The target was the Activator of Hsp90 ATPase 1 family protein from Galbibacter.

Target sequence: MSDNSVRLHRILTTSVEKVFRAFSDNDAYSSWISPYGHICTIDSREFKEKGSYKMAFKNFTTGNGHSFGGEFLEITKNKSITYTDRFDDPNLPGEILTTVEFKEVMCGMELTIHQTNIPEAIPAELCYLGWQECLDKLKRLVEPEITDM

Starting minibinder sequence: MIEELEELIKIAEKYDFEEALKALEKLIEAFKKAPESPNKEEIIEALEYARNAVEFYLEDQLPPETRAGKLAARSYSEDVKLLAKFAIKLAKQ

All structures and binding outcomes here were predicted in silico, with designs compared by a model's score for the interface rather than by experiment.

## Mutant 1: positions 71 and 72

The starting design, the first baseline, received two substitutions in helix 4: leucine 71 to glutamine and alanine 72 to lysine. Leu71 had rested against target Gln132, which Ala72 only grazed. Predicted binding was weaker. The model could not place the binder reliably, so no contacts were available to show which substitution was responsible.

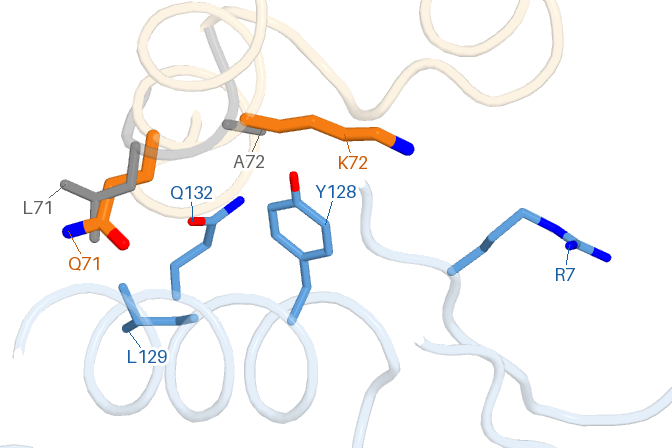
Leucine 71 to glutamine and alanine 72 to lysine, with old side chains in gray, new ones in orange, and target Arg7, Tyr128, Leu129 and Gln132 in blue. The close-ups each come from a single predicted structure, whose polar contacts are dashed; some don't hold up in repeat predictions, and the text doesn't count them.

## Mutant 2: position 62

Changing leucine 62 to asparagine altered a loop residue that lay against target Tyr128. The mutant underperformed in silico. Asn62 kept that contact and added a hydrogen bond to the tyrosine, which perhaps failed to repay the cost of drawing an amide out of water.

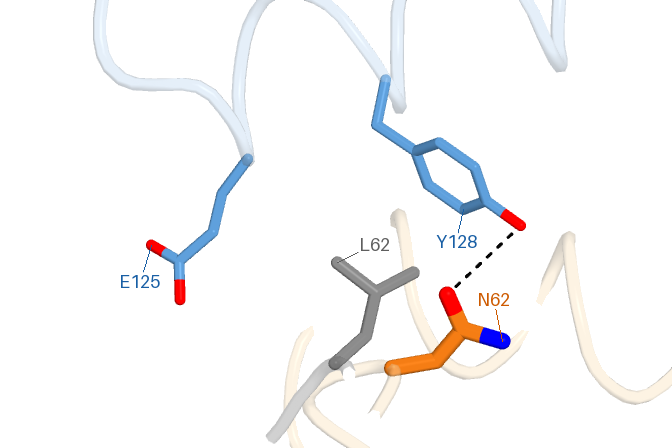
Leucine 62 to asparagine, beside target Glu125 and Tyr128.

## Mutant 3: position 86

In helix 4, phenylalanine 86 to arginine replaced a ring that covered target Met106 and Cys107. The predicted effect was negative. Arg86 hardly met either residue, suggesting that a charged group was poorly suited to this nonpolar, sulfur-containing loop.

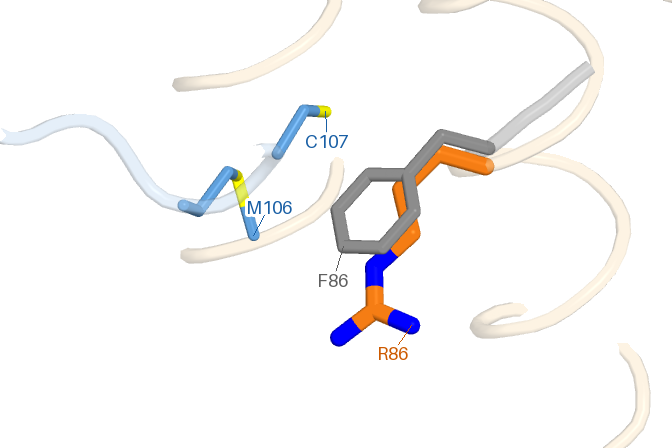
Phenylalanine 86 to arginine, near target Met106 and Cys107.

## Mutant 4: positions 59 and 66

This mutant combined glutamate 59 to tyrosine in helix 3 with threonine 66 to arginine in the following loop. Glu59 had formed a salt bridge with target Arg7, while Thr66 had no stable partner. The pair was inferior by the score, and no dependable bound structure emerged. Removing the charge opposite target Arg7 was a plausible cause, though the bulky new arginine could also have interfered.

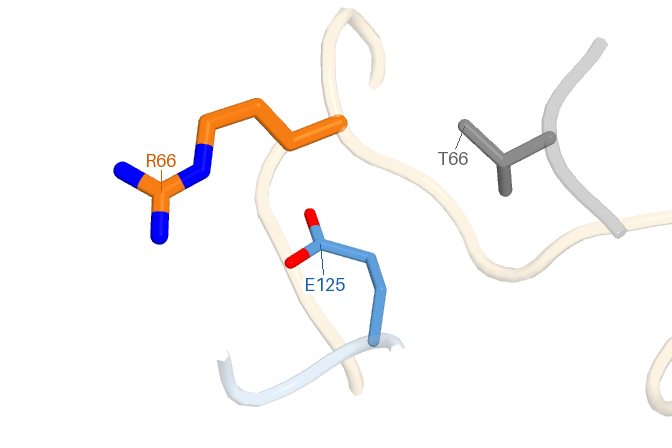
Threonine 66 to arginine, overlaid on the baseline's pose near target Glu125.

## Mutant 5: positions 68 and 79

Helix 4 received alanine 68 to asparagine and aspartate 79 to isoleucine. Ala68 had nestled against target Glu125 and Leu129. Asp79 had contacted target Arg10 and Ile11, hydrogen bonding to the latter's backbone. By the model, the mutant was less likely to bind, and its placement was uncertain. Asparagine may have crowded the target helix, and isoleucine's side chain could not hydrogen bond, but neither effect was tested alone.

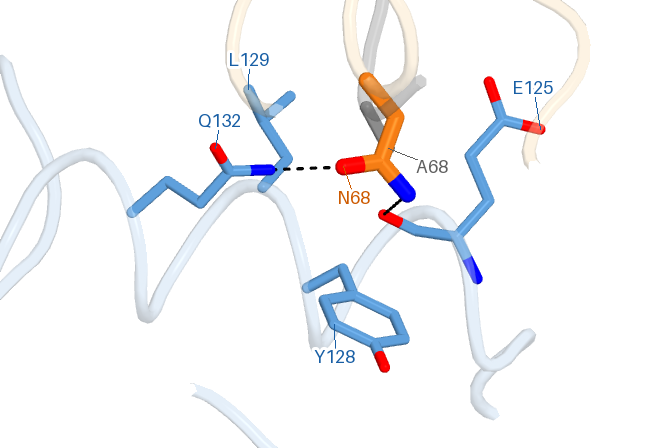
Alanine 68 to asparagine, among target Glu125, Tyr128, Leu129 and Gln132.

## Mutant 6: positions 71 and 78

Leucine 71 to glutamate was paired with glutamate 78 to aspartate, both in helix 4. Leu71 had touched target Gln132, and Glu78 had made no lasting contact. Predicted binding weakened. Glu71 reached target Leu129 and Gln132, Asp78 stayed unengaged, and binder Asp60 lost its packing with target Tyr128. Both mutants with a polar residue at position 71 had now fallen short, hinting at a preference for a hydrophobic one, although each carried a second substitution.

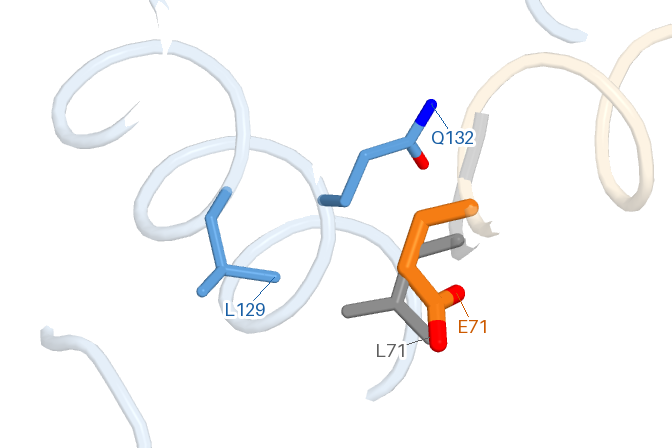
Leucine 71 to glutamate, with target Leu129 and Gln132.

## Mutant 7: position 67

The single substitution was arginine 67 to lysine in helix 4. Arg67 had leaned on target Leu129 and formed a salt bridge with target Glu133. The predicted effect was about neutral, and the baseline was kept. Lys67 retained the packing without the salt bridge, so that ion pair apparently contributed little.

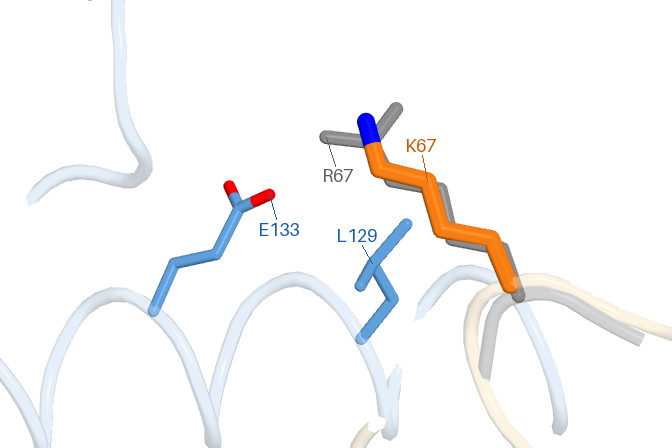
Arginine 67 to lysine, near target Leu129 and Glu133.

## Mutant 8: positions 68 and 72

Alanine 68 to arginine and alanine 72 to serine changed successive turns of helix 4. Ala68 had sat against target Glu125 and Leu129, and Ala72 had skimmed target Gln132. Predicted binding was far weaker, with no convincing arrangement of the complex. Together with mutant 5, this suggested that position 68 had little room for a larger polar side chain, though serine's share remained unknown.

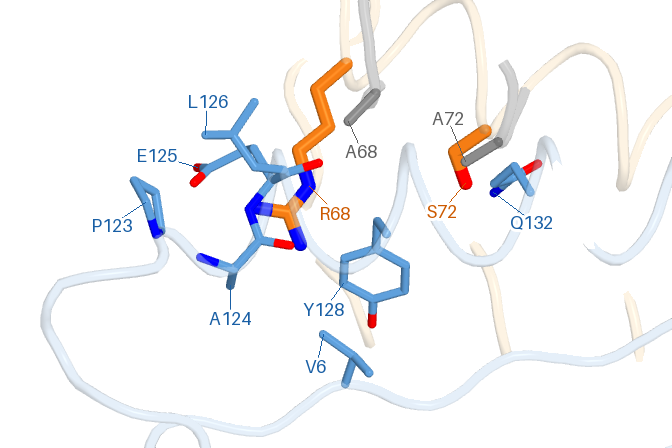
Alanine 68 to arginine and alanine 72 to serine, superimposed on the baseline's pose near target Glu125, Tyr128 and Gln132.

## Mutant 9: position 86

Phenylalanine 86 to tyrosine added a hydroxyl to the ring facing target Met106 and Cys107. In silico, the mutant roughly matched the baseline and did not replace it. Tyr86 preserved both contacts, so either ring seemed to suit the loop. New hydrogen bonds from binder Tyr49 to target Lys103 and from binder Thr66 to target Glu125 brought no evident advantage.

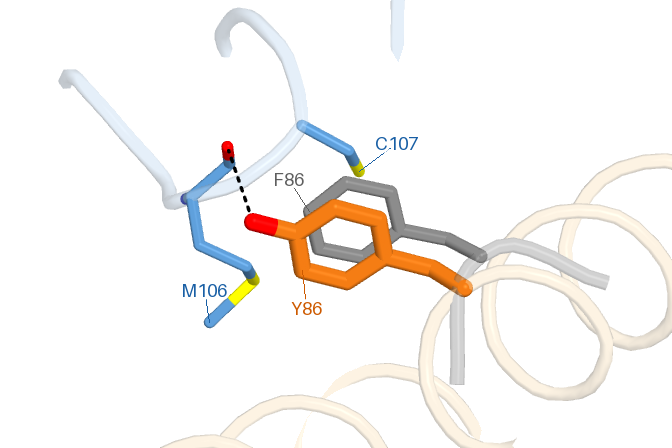
Phenylalanine 86 to tyrosine, beside target Met106 and Cys107.

## Mutant 10: positions 53 and 72

Alanine 53 to valine in helix 3 accompanied alanine 72 to valine in helix 4. The alanines had only brushed target His9 and Gln132, respectively. Predicted binding was essentially unchanged, and neither substitution was kept. Val53 settled against target His9 and Val72 against target Tyr128 and Gln132, while binder Asp60 lost its packing on that tyrosine. Both sites appeared to tolerate a little more nonpolar bulk.

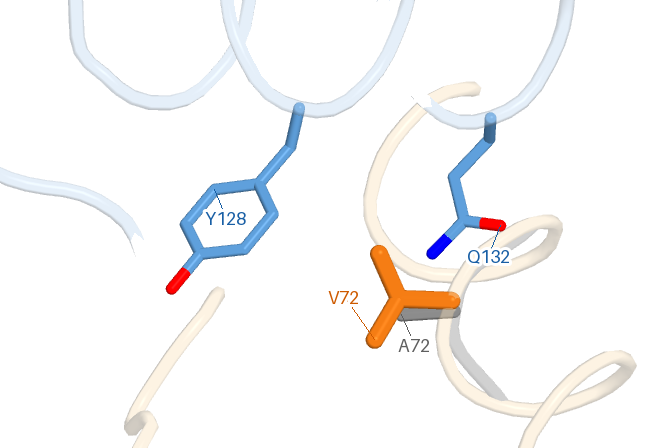
Alanine 72 to valine, with target Tyr128 and Gln132.

## Mutant 11: positions 19 and 60

The substitutions were glutamate 19 to lysine in helix 2 and aspartate 60 to isoleucine in helix 3. Glu19 had no regular target partner, whereas Asp60 had touched and hydrogen bonded to target Tyr128. This mutant outperformed the baseline in silico by a wide margin, and both substitutions were carried forward.

Ile60 lay against the tyrosine without a hydrogen bond. Binder Phe56 gained contact with target Leu8, and binder Thr66 both packed against and hydrogen bonded to target Glu125. A hydrocarbon probably suited the aromatic ring better than a carboxylate, which is costly to strip of water. Lys19 made no stable contact, making Ile60 the likelier cause, although the two were never separated and both reduced the binder's negative charge.

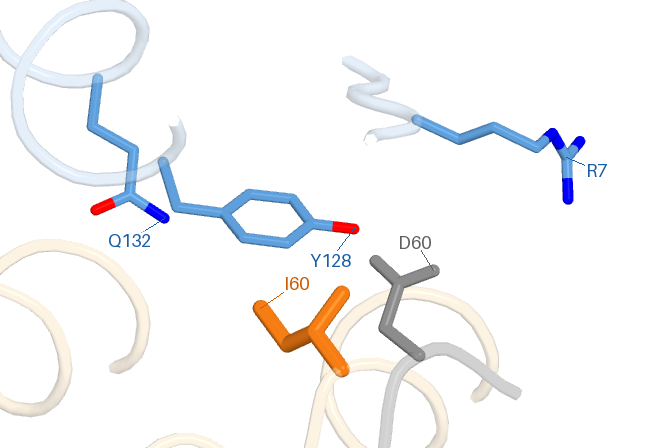
Aspartate 60 to isoleucine, among target Arg7, Tyr128 and Gln132.

## Mutant 12: positions 71 and 86

Helix 4 of the new baseline received leucine 71 to phenylalanine and phenylalanine 86 to alanine. Leu71 had contacted target Gln132 and Glu133, and Phe86 target Met106 and Cys107. By the model, the mutant was about as likely to bind, so the baseline stood. Phe71 kept leucine's partners and extended to target Tyr36 and Asp136, while Ala86 scarcely reached target Cys107. A gain at one site may have offset a loss at the other, or new contacts from binder Ala46 and Leu83 to the target loop may have compensated.

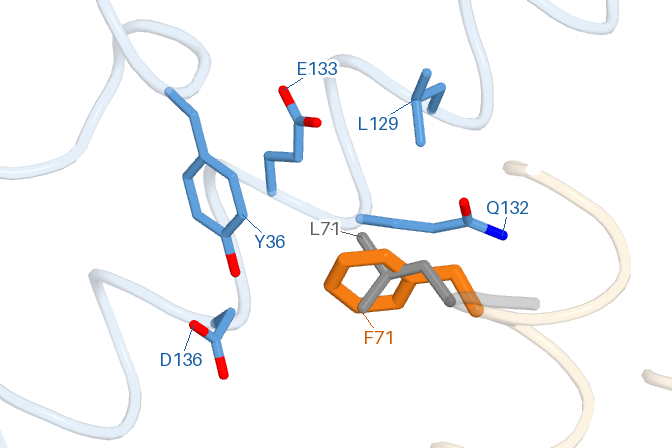
Leucine 71 to phenylalanine, near target Tyr36, Gln132, Glu133 and Asp136.

## Mutant 13: position 62

Leucine 62 to valine shortened the loop residue, which in this baseline touched target Glu125 and Tyr128. Predicted binding was stronger, and valine joined the baseline. Val62 retained only the Glu125 contact, and binder Thr66 lost its hydrogen bond to that glutamate, so the contacts did not explain the gain. A compact, branched nonpolar residue may have fitted the loop's shape better.

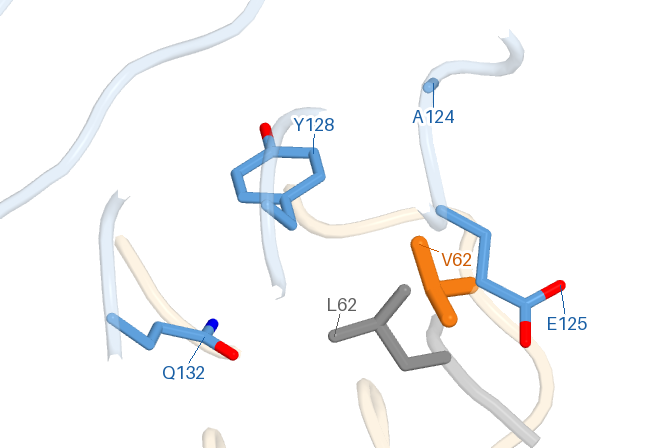
Leucine 62 to valine, with target Ala124, Glu125, Tyr128 and Gln132.

## Mutant 14: positions 15 and 79

Tyrosine 15 to histidine, in a loop, came with aspartate 79 to asparagine in helix 4. Tyr15 had no persistent target contact. Asp79 had packed against target Arg10 and Ile11, with a salt bridge to the former and a hydrogen bond to the latter's backbone. The mutant was superior by the score and became the baseline.

His15 remained unengaged. Asn79 kept both interactions with target Ile11 but released target Arg10, which hydrogen bonded to binder Ser75. Binder Glu45 also took over from Glu42 against target Met106. A neutral amide, able to donate and accept hydrogen bonds, may have suited the strand's backbone better, though a contribution from His15 could not be excluded.

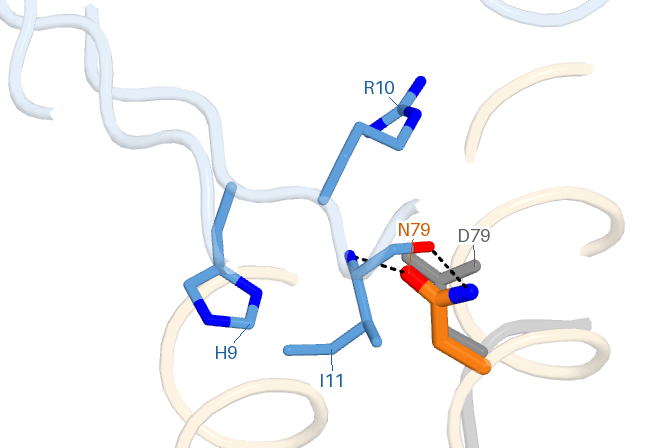
Aspartate 79 to asparagine, alongside target His9, Arg10 and Ile11.

## Mutant 15: positions 53 and 74

Alanine 53 to leucine in helix 3 was combined with arginine 74 to asparagine in helix 4. Ala53 had lightly touched target His9, as Arg74 had target Tyr36 and Asp136. The predicted effect was strongly negative. Leu53 pressed on the histidine, and Asn74 found no partner. Binder Asn52 lost its hydrogen bond to target Glu110, and binder Phe56 its contact with target Thr112. Since valine had been tolerated at position 53, leucine may have been large enough to lift its neighbors off the target's sheet. Losing the positive charge near target Asp136 could also have mattered.

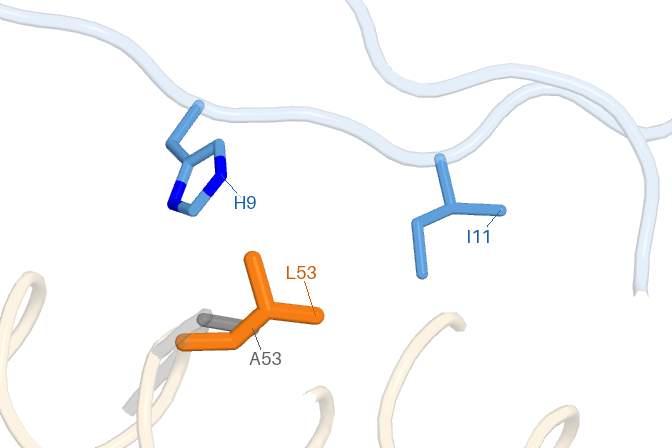
Alanine 53 to leucine, near target His9 and Ile11.

## Mutant 16: positions 45 and 46

Helix 3 received glutamate 45 to aspartate and alanine 46 to serine. Glu45 had rested on target Met106, which Ala46 just reached. The mutant was about level by the score and was not adopted. Neither new residue held a target contact, but binder Glu42 returned to the methionine, possibly making up the difference.

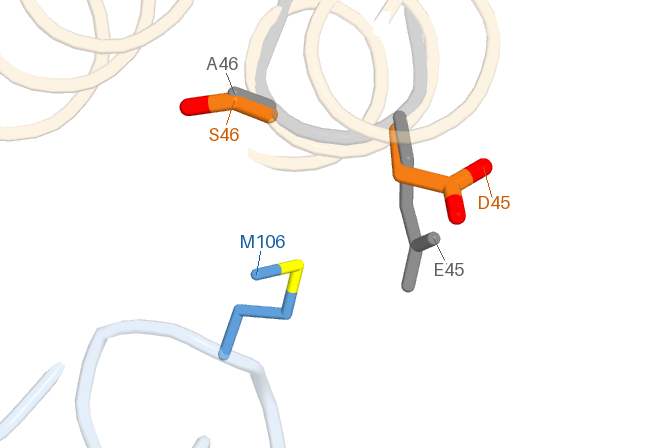
Glutamate 45 to aspartate and alanine 46 to serine, beside target Met106.

## Mutant 17: positions 45 and 72

Glutamate 45 to arginine in helix 3 was paired with alanine 72 to proline in helix 4. Glu45 had lain against target Met106, and Ala72 had grazed target Gln132. The model rated this mutant far less likely to bind. Both new residues packed against those same partners, but binder Tyr49, Thr66 and Leu82 lost contact with target Glu110, Glu125 and Ile11, respectively. Proline lacks the backbone hydrogen a helix relies on and may have distorted helix 4, although its effect was not separated from arginine's.

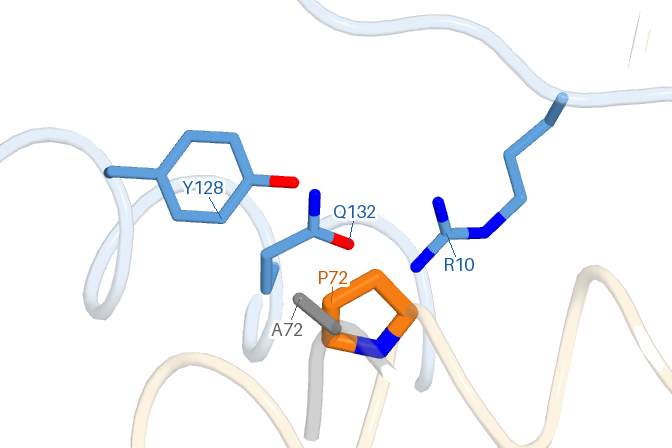
Alanine 72 to proline, with target Arg10, Tyr128 and Gln132.

## The final design

Mutant 14 was the best design overall, with far stronger predicted binding than the start. It carried tyrosine 15 to histidine, glutamate 19 to lysine, aspartate 60 to isoleucine, leucine 62 to valine and aspartate 79 to asparagine, and its interface was modelled with confidence.

Final sequence: MIEELEELIKIAEKHDFEKALKALEKLIEAFKKAPESPNKEEIIEALEYARNAVEFYLEIQVPPETRAGKLAARSYSENVKLLAKFAIKLAKQ

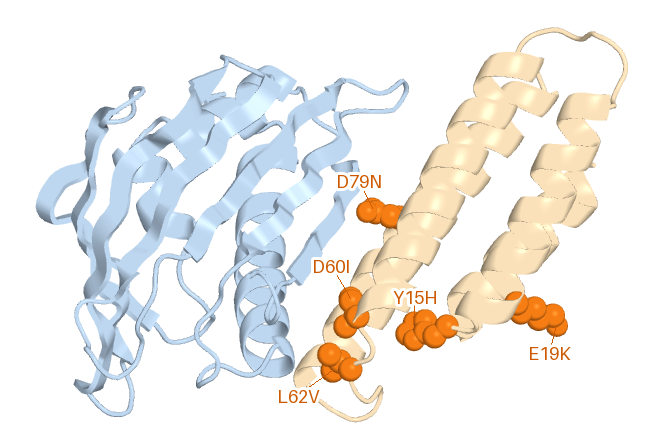
The final complex, with the target in pale blue, the binder in pale orange, and side chains that differ from the start as orange spheres.

## What the predictions favored

The predictions favored a binder whose helices 3 and 4 and connecting loop spanned three target surfaces. Against the target helix bearing Glu125, Tyr128 and Leu129, they preferred nonpolar binder residues: isoleucine at 60, valine at 62 and a small alanine at 68. Binder position 67 accepted arginine or lysine, and designs fared better with leucine or phenylalanine at 71 than with polar residues.

Along the target's strands, binder Tyr49, Phe56 and Tyr76 supplied aromatic packing, supported by Leu82. Polar pairs linked binder Glu59 to target Arg7, binder Asn52 to target Glu110, and binder Ser75 and Tyr76 to target Arg10. Most of these positions were never varied. At binder position 79, the favored design used a neutral amide to hydrogen bond with the backbone of target Ile11.

Over the target's Met106 and Cys107 loop, the predictions favored an aromatic ring at binder position 86 over arginine, with alanine tolerated in the one design that also had Phe71.

The binder substitutions to avoid, mostly inferred from paired changes, were larger polar residues at 68, leucine at 53, proline within helix 4, and charged or polar groups at 60, 62 and 71. Extra hydrogen bonds or salt bridges did not reliably strengthen predicted binding, and matching a side chain's size and polarity to its site appeared to matter more.